# Heavy-chain substitutions in an antibody Fv against a *Halapricum desulfuricans* protein

The target is a putative HTH-domain transcriptional regulator from *Halapricum desulfuricans*.

Target sequence: MAESTVSQRGWELVAEHDGMALVLGAIVELDPAESYTRAELADAAGMSLKDLYLSETITALTDIGLLDRDESDGEVTYAIDDDSPVYERAVGFEQALTE

Starting Fv, with each chain numbered sequentially: VH: EVQLVESGGGLVQPGGSLRLSCAASGFYITNKVLNWVRQAPGKGLEWVGEIKYKLYGYTTHYAESVKGRFTISRDDSKNSLYLQMNSLKTEDTAVYYCARSKAPTKRKRSRNGYFAPWGQGTTVTVSS VL: DIVMTQTPLSLSVTPGQPASISCKSSQSLLDSYGRNLLNWVLQKPGQSPQRLIYEASNRDSGVPDRFSGSGSGTDFTLKISRVEAEDVGVYYCMQYYSGVTFGQGTKLEIK

Folding the sequences together gives this model.
């Protein structure tokens, strides 16, 4: 499989944020019908909440539209946009590597 | 670019069997709920059934009119959905569509609702 | 099963005039998050169904702004502010609150 490749900036995003690969891997495995706190995302990625915060990975994923932030119940949660192109390519990439 | 394509329709006698396929492209079915919907000639849309994804145990649900005769399955590695139809009746004559959906999310802001995209349909004719 | 009732079942509209389609459900489609679990679907002649409106009021990508959905609970409306020739087809409401059921369809034709 060849990835569509004007996207060296995409891989720079992964390289620039510690734990991005772990969080993307977790997102592919998580249920997109649920919403997640930062702590739940950190646990799913095998990262401490501190490391996740310092890496700014959640902010980056929200900026590109993979995660949707919701703070309306006084607790900040994130939903996965499973229709985003980034999500679909992450799923495809994971499947190609594990086949 | 996101597409569902049905195949396997044809002419079959009452009591016969037929297997329909639905191939997805432009997205992965892995974490999606998939559906079959049919439309008899000159009639409206009728839901046939659904199959959920792996996290939900691949559970299926069927309309009463087809329960016990139709079986929905999926193969995520082939990005495909299937409908096995047994004990076919003339009333099963219809165009069969597949459609993607997902369960209502536990989030206040939904980006996508249900039943998009739809396939182009495959025609099943049950007659003697 | 939730019964979906559409009115009218047929509309004939002069181009440029508005159209309105009602959909009523036998029980509330409002979930605990304040969302109405109802879509509007259009089937143009010779084509497969396509989603127009999701969650009662949200237009799908590429749907012209002359289409609008409104309503809550059990009563829903699809409006077309100015009907064009390309709008012909059969309009269905569908619920996904409990199982899936469709309205009977409303055939829109141009006079």
């Amino acid at each position: 499989m060849a990835e569509s490749t004007v996207s060296q900036r995409g891989w720079e995003l992964v390289a620039e944020h510690d734990g991005m690969a772990l969080v993307l891997g977790a997102i592919v495995e998580l249920d997109p019908a649920e919403s997640y706190t930062r702590a739940e995302l950190a646990d799913a990625a095998g990262m401490s909440l501190k490391d996740l915060y310092l890496s700014e990975t959640i902010t980056a994923l929200t900026d590109i539209g993979l995660l949707d932030r919701d703070e309306s119940d006084g607790e900040v949660t994130y939903a996965i946009d499973d229709d985003s192109p980034v999500y679909e390519r992450a799923v495809g990439f994971e499947q190609a590597l594990t086949e | 670019e996101v597409q569902l394509v049905e195949s396997g329709g044809g002419l079959v006698q009452p009591g016969g069997s037929l297997r329909l396929s639905c191939a997805a492209s432009g997205f992965y079915i892995t974490n999606k709920v998939l559906n079959w919907v049919r439309q008899a000639p000159g009639k409206g849309l009728e839901w046939v059934g659904e199959i959920k994804y792996k996290l939900y145990g691949y559970t299926t649900h069927y309309a009463e009119s087809v329960k016990g005769r139709f079986t929905i399955s999926r193969d995520d590695s082939k990005n495909s959905l299937y409908l096995q139809m047994n004990s076919l009746k003339t009333e099963d004559t219809a165009v069969y569509y597949c459609a993607r959906s997902k369960a209502p999310t536990k989030r206040k802001r939904s980006r996508n609702g249900y039943f998009a995209p739809w396939g182009q349909g495959t025609t099943v004719t049950v007659s003697s | 099963d939730i019964v979906m009732t559409q009115t009218p079942l047929s509309l004939s509209v002069t181009p440029g005039q508005p159209a309105s389609i009602s959909c009523k459900s036998s029980q509330s489609l409002l979930d605990s998050y304040g969302r109405n679990l109802l879509n509007w679907v259009l089937q143009k002649p010779g084509q497969s169904p396509q989603r127009l409106i999701y969650e009662a009021s949200n237009r799908d990508s590429g749907v012209p702004d002359r289409f609008s959905g409104s309503g809550s609970g059990t009563d829903f409306t699809l409006k077309i502010s100015r009907v064009e020739a390309e709008d012909v087809g059969v309009y269905y409401c569908m619920q996904y609150y409990s199982g899936v059921t469709f309205g009977q369809g409303t055939k829109l034709e141009i006079k």

All structures and binding effects here are predicted by computation; none is measured in the laboratory.

## Heavy Phe27His and Arg111Lys

Heavy Phe27, in CDR-H1, only grazes target Glu88, while heavy Arg111, in CDR-H3, forms salt bridges with target Asp68 and Asp81 and lies against the latter. The predicted consequence for complex formation is essentially nil, so the starting design remains the baseline.

His27 is just as peripheral, and Lys111 keeps both bridges without the packing. Either cation seems to serve these aspartates.

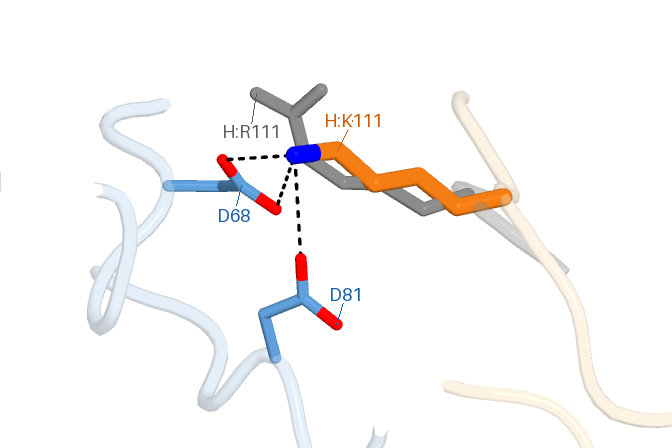
Heavy Arg111Lys beside target Asp68 and Asp81, with the old side chain gray, the new one orange and target residues blue. The close-ups each come from a single predicted structure, whose polar contacts are dashed; the text counts only contacts that most of the models share.

## Heavy Arg109Lys and Asn112Val

In CDR-H3, heavy Arg109 has no steady partner and heavy Asn112 just brushes target Asp83. With both substitutions in place, the baseline is expected to be roughly matched as a binder, and it stays.

Lys109 and Val112 only skim target Asp68 and Asp83, respectively, so there is probably little to gain or lose.

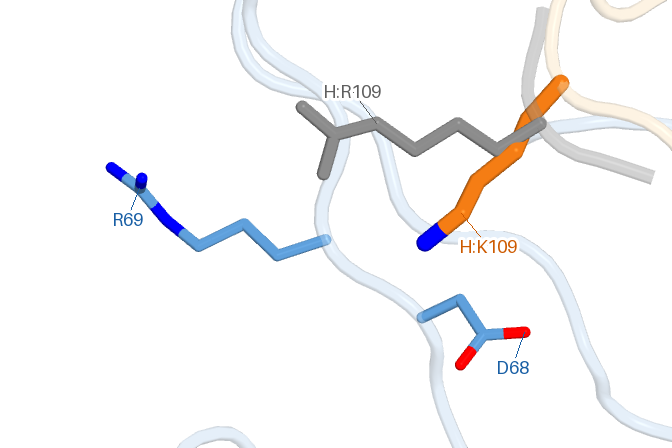
Heavy Arg109Lys near target Asp68 and Arg69.

## Heavy Asn31Ile and Lys32Asp

In CDR-H1, heavy Asn31 hydrogen-bonds to the target's Val28 backbone and Tyr87 and rests on Pro32. Heavy Lys32 pairs with target Glu88. The mutant is predicted to grip the target less well and is set aside.

Ile31 packs against target Pro32, Asp82 and Tyr87 without the hydrogen bonds, and Asp32 finds no lasting partner. The links from heavy Thr30 to target Gln95 and from heavy Lys102 to target Asp83 also go. Lost hydrogen bonds and repulsion between carboxylates could both contribute.

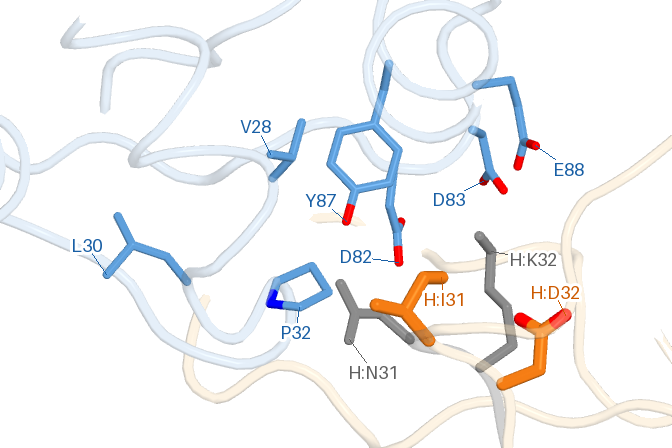
Heavy Asn31Ile and Lys32Asp with target Val28, Pro32, Asp82, Tyr87 and Glu88.

## Heavy Lys108Asp

Heavy Lys108, in CDR-H3, forms a salt bridge with target Asp73. After this charge reversal the modelled interface is less stable, so lysine stays.

Asp108 makes no persistent contact, and heavy Lys106 lets go of target Ala33 and Glu34. A carboxylate facing this acidic patch probably unsettles the neighbouring stretch of the loop too.

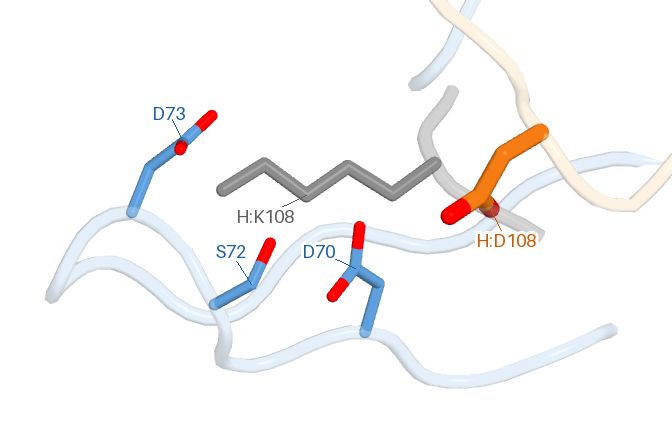
Heavy Lys108Asp near target Asp70, Ser72 and Asp73.

## Heavy Lys32Arg and Leu55Asn

Heavy Lys32 bridges to target Glu88, and heavy Leu55, in CDR-H2, leans on target Asp31. The computed effect on complex formation is a large gain, and this mutant becomes the baseline.

Arg32 keeps target Glu88 and adds Asp82, through a salt bridge, packing and a hydrogen bond to its backbone. Asn55 stays against target Asp31 and bonds to the Glu29 backbone. Nearby, heavy Lys54 pairs with target Glu29, heavy Tyr53 meets target Pro32, and the heavy Asp76 backbone bonds to target Gln95. A guanidinium can span two carboxylates and an amide offers a donor that leucine lacks, so either substitution, or both, may be responsible.

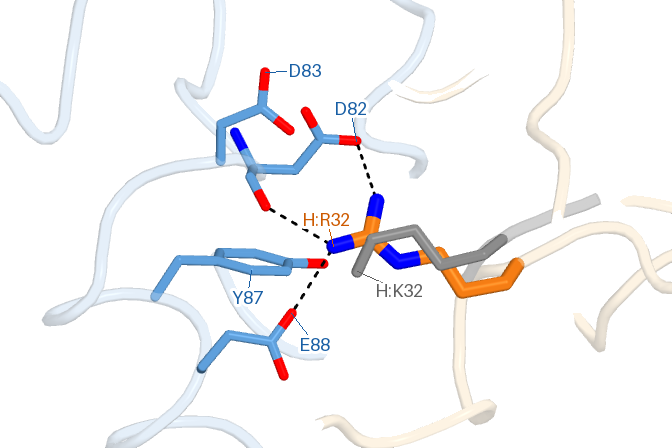
Heavy Lys32Arg with target Asp82, Asp83, Tyr87 and Glu88.

## Heavy Asn55Arg and Thr105Phe

Heavy Asn55 contacts the target's Glu29 backbone and Asp31, while heavy Thr105, in CDR-H3, hardly reaches target Ala33. Against this mutant, the baseline is predicted to be much the better binder and is kept.

Arg55 preserves both contacts and Phe105 settles on target Ala33 and Ala79. However, heavy Tyr53 leaves target Pro32, and heavy Lys54 and Arg107 lose their bridges to target Glu29 and Asp68. The added bulk may displace these neighbours.

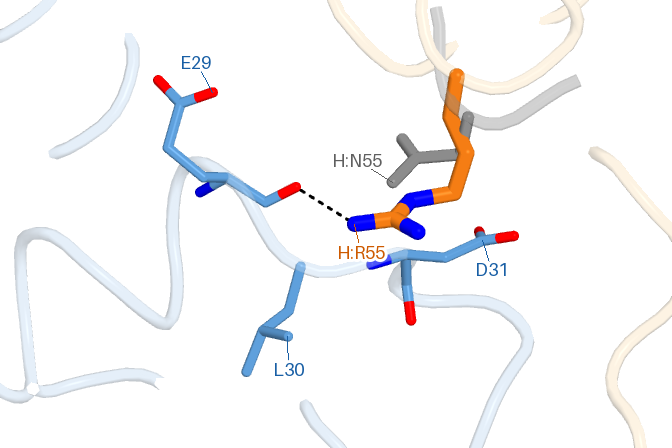
Heavy Asn55Arg beside target Glu29, Leu30 and Asp31.

## Heavy Pro104Met and Arg111Ser

In CDR-H3, heavy Pro104 grazes target Ala33, and heavy Arg111, in the present baseline, pairs with target Asp82. With these substitutions the Fv is predicted to grip better, and both are carried forward.

Met104 remains marginal, while Ser111 hydrogen-bonds to target Asp83. Trading a salt bridge for a hydrogen bond does not obviously explain a gain. Removing the proline or shortening residue 111 might let the loop sit more comfortably.

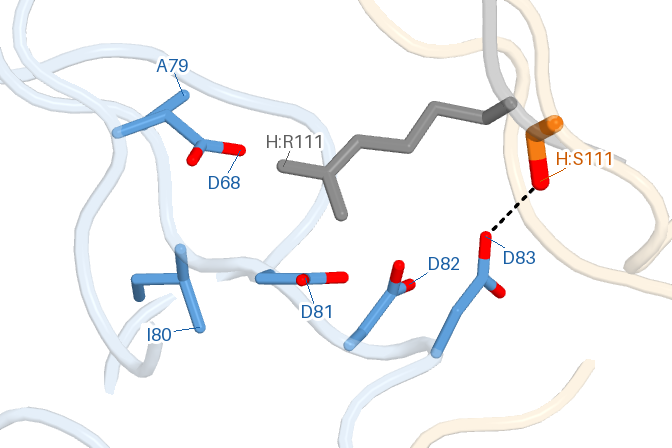
Heavy Arg111Ser near target Asp68, Asp81, Asp82 and Asp83.

## Heavy Ser111Met

Heavy Ser111 hydrogen-bonds to target Asp83. With methionine there, the computed interface is less stable, and serine is retained.

Met111 has no steady contact, heavy Lys102 loses its bridge to target Asp83, and heavy Arg107 shifts to target Asp70 and Asp73. Unlike serine, lysine or arginine, a nonpolar side chain probably has little to offer these carboxylates.

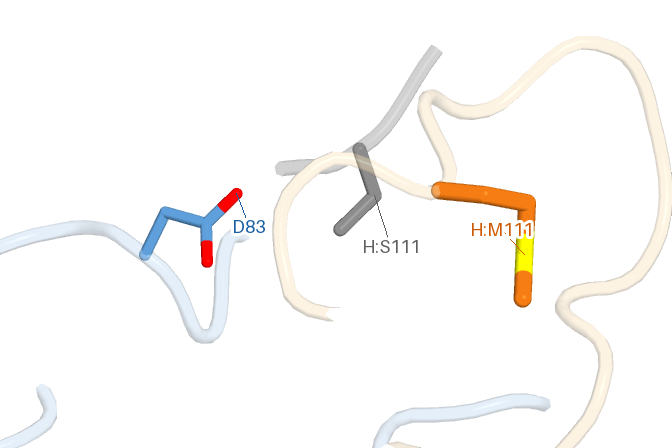
Heavy Ser111Met beside target Asp83.

## Heavy Asn55Ile and Asn112Lys

Heavy Asn55 bonds to the target's Glu29 backbone and rests on Asp31; heavy Asn112 skims target Asp83. The predicted result for complex formation is a large loss, leaving the baseline unchanged.

Ile55 keeps the packing but not the hydrogen bond, and heavy Lys54 loses target Glu29. Lys112 stays peripheral. Position 55 is the likelier cause, since isoleucine resembles the original leucine, but the two substitutions are not separated.

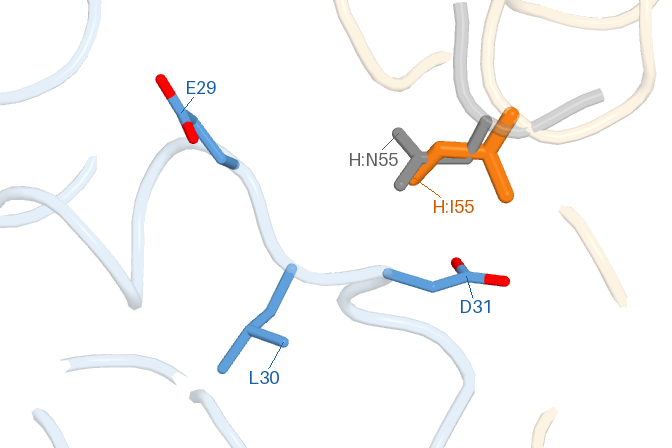
Heavy Asn55Ile with target Glu29, Leu30 and Asp31.

## Heavy Arg107Asn

Heavy Arg107, in CDR-H3, bonds to the backbones of target Pro32 and Ile80, lies on Ala79 and pairs with Asp82. With asparagine in its place, the mutant is expected to bind about as well as the baseline, which stands.

Asn107 bonds to target Ser35, heavy Thr105 packs against target Ala33, and heavy Lys108 bonds to target Ser72. These contacts may offset the losses, which include the bond from heavy Ser111 to target Asp83.

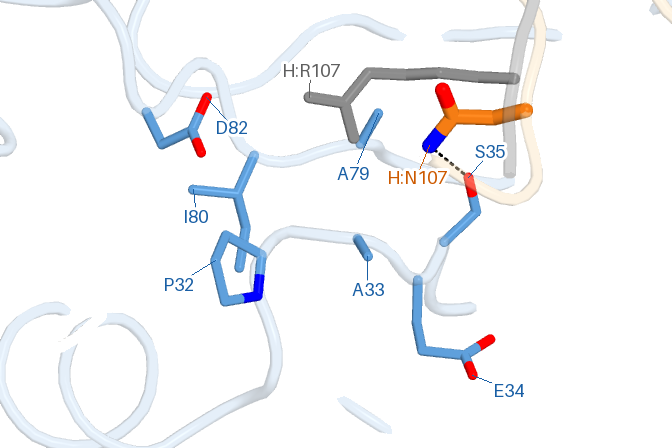
Heavy Arg107Asn among target Pro32, Ser35, Ala79, Ile80 and Asp82.

## Heavy Gly113Gln

Heavy Gly113, in CDR-H3, makes only glancing contact with target Asp83. The mutant's predicted grip is about the same, so glycine stays.

Gln113 hydrogen-bonds to the target's Asp82 backbone and to Asp83, against which it also packs. The cost of desolvating and ordering a flexible amide may cancel the benefit.

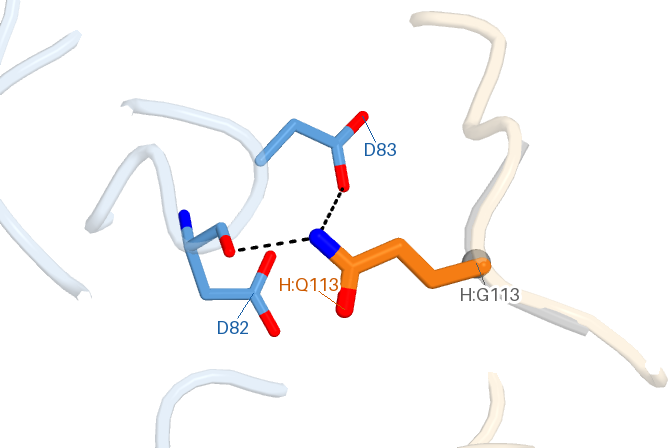
Heavy Gly113Gln beside target Asp82 and Asp83.

## Heavy Tyr56Arg

Heavy Tyr56, in CDR-H2, lies against target Asp31 and hydrogen-bonds to it. The modelled interface after the substitution is more stable, and Arg56 joins the baseline.

The arginine forms salt bridges with both target Asp31 and Glu34, and a cation probably suits this acidic loop better than a neutral phenol. Heavy Arg107 also picks up target Asp81 as heavy Arg109 releases it. Heavy Lys54 loses target Glu29, so that bridge appears dispensable.

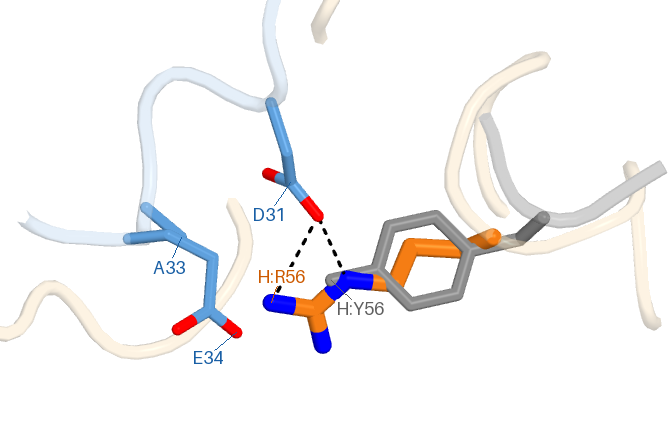
Heavy Tyr56Arg with target Asp31, Ala33 and Glu34.

## Heavy Tyr53Leu and Lys102Ser

Heavy Tyr53, in CDR-H2, hydrogen-bonds to target Asp31 and covers both it and Pro32. Heavy Lys102, in CDR-H3, bridges target Asp82 and Asp83. Complex formation is predicted to suffer greatly, and neither substitution is kept.

Leu53 retains only target Pro32, and Ser102 scarcely reaches target Asp82. Polar anchors on two target loops disappear together, and either loss could dominate.

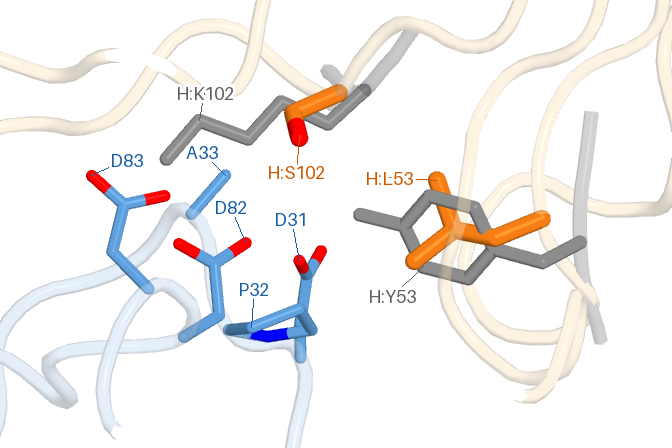
Heavy Tyr53Leu and Lys102Ser with target Asp31, Pro32, Asp82 and Asp83.

## Heavy Tyr53Arg and Lys102Arg

Here arginines replace heavy Tyr53, on target Asp31 and Pro32, and heavy Lys102, on target Asp82 and Asp83. The baseline is computed to be by far the better binder and stays.

The mutant cannot be placed reliably on the target, so contacts offer no explanation. Positive charge alone is apparently not enough at this pair of positions.

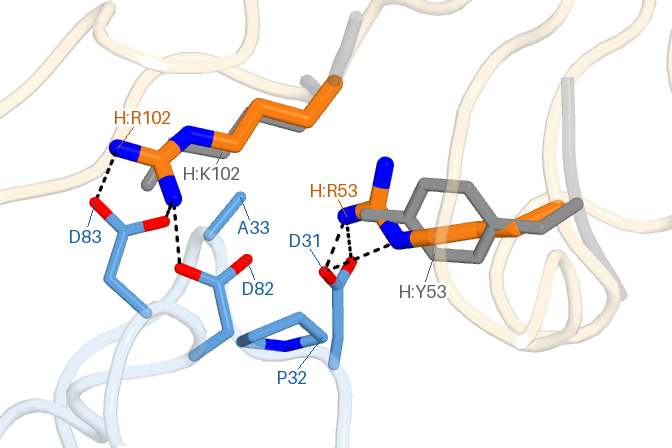
Heavy Tyr53Arg and Lys102Arg with target Asp31, Pro32, Asp82 and Asp83.

## Heavy Phe27Asn and Asn31Trp

Heavy Phe27 brushes target Glu88, while heavy Asn31 bonds to the target's Val28 backbone and Tyr87 and touches Pro32. This Fv is predicted to hold the target far more weakly and is dropped.

Asn27 remains marginal. Trp31 keeps the backbone bond and spreads over target Val28 through Pro32 and Val91, but loses Tyr87. Heavy Tyr28 and Asn55 also lose their hydrogen bonds to target Glu88 and Glu29. As with isoleucine, extra packing seems a poor exchange for this polar network, though position 27 may contribute.

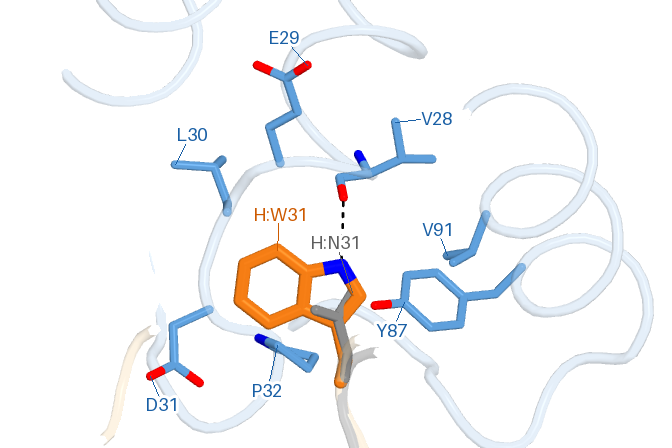
Heavy Asn31Trp among target Val28, Glu29, Pro32, Tyr87 and Val91.

## Heavy Arg109Lys

In the present baseline, heavy Arg109 forms a salt bridge with target Asp68. With lysine, the predicted interface is about as stable as before, and arginine stays.

Lys109 keeps the bridge and packs against the same aspartate, suggesting that either cation will do.

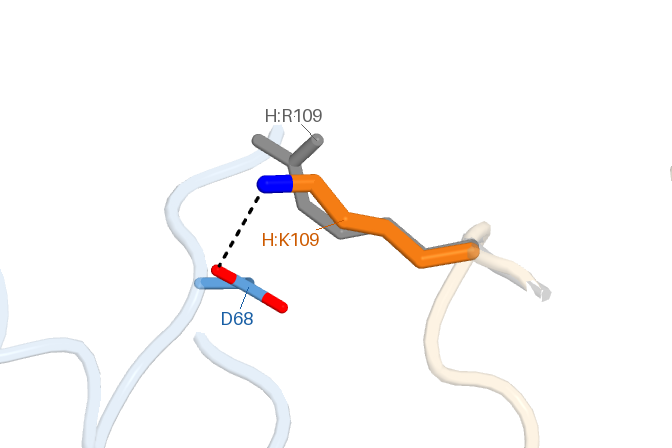
Heavy Arg109Lys beside target Asp68.

## Heavy Lys32Arg, Leu55Asn, Tyr56Arg, Pro104Met and Arg111Ser together

The best design overall carries these five substitutions. It is predicted to bind far better than the start, and its interface is modelled with confidence.

Final Fv: VH: EVQLVESGGGLVQPGGSLRLSCAASGFYITNRVLNWVRQAPGKGLEWVGEIKYKNRGYTTHYAESVKGRFTISRDDSKNSLYLQMNSLKTEDTAVYYCARSKAMTKRKRSSNGYFAPWGQGTTVTVSS VL: DIVMTQTPLSLSVTPGQPASISCKSSQSLLDSYGRNLLNWVLQKPGQSPQRLIYEASNRDSGVPDRFSGSGSGTDFTLKISRVEAEDVGVYYCMQYYSGVTFGQGTKLEIK

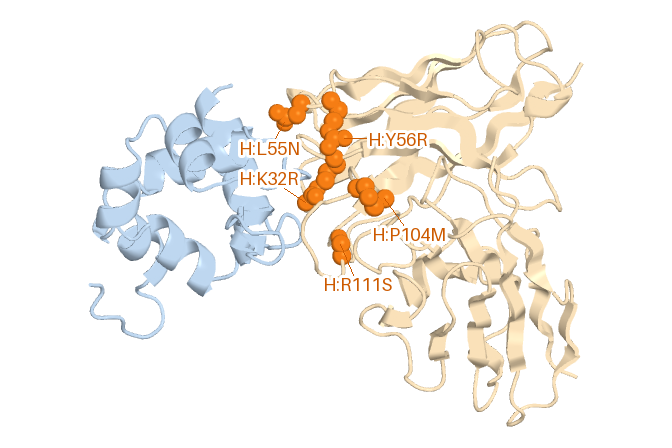
The whole final complex, with the target pale blue, the Fv pale orange and side chains that differ from the start as orange spheres.

## What this target wants from a binder

The predictions favor well-placed cations and compact hydrogen-bonding residues against this acidic surface, supplied here by the heavy chain rather than the light. In CDR-H1, heavy Tyr28 and Thr30 meet the target helix around Gln95. Beside them, the favored combination is asparagine at heavy 31 and an arginine at heavy 32 that spans target Asp82 and Glu88. In CDR-H2, it is aromatic Tyr53, the small amide of Asn55 and cationic Arg56, all gathered around target Asp31. Only Arg56 has its predicted gain isolated by a single substitution.

In CDR-H3, the favored design places heavy Lys102, Lys106 and Lys108 against target carboxylates, with a small polar residue at heavy 111. Heavy 107, 109 and 113 tolerate the alternatives tried.

The predictions argue against an acid at heavy 108 and methionine at heavy 111. On the weaker evidence of paired substitutions, they also disfavor an acid at heavy 32, hydrophobic residues at heavy 31, aliphatic residues or arginine at heavy 55, and replacing heavy Tyr53 and Lys102 together. Extra contacts alone do not reliably improve predicted binding, especially when neighbouring residues lose theirs.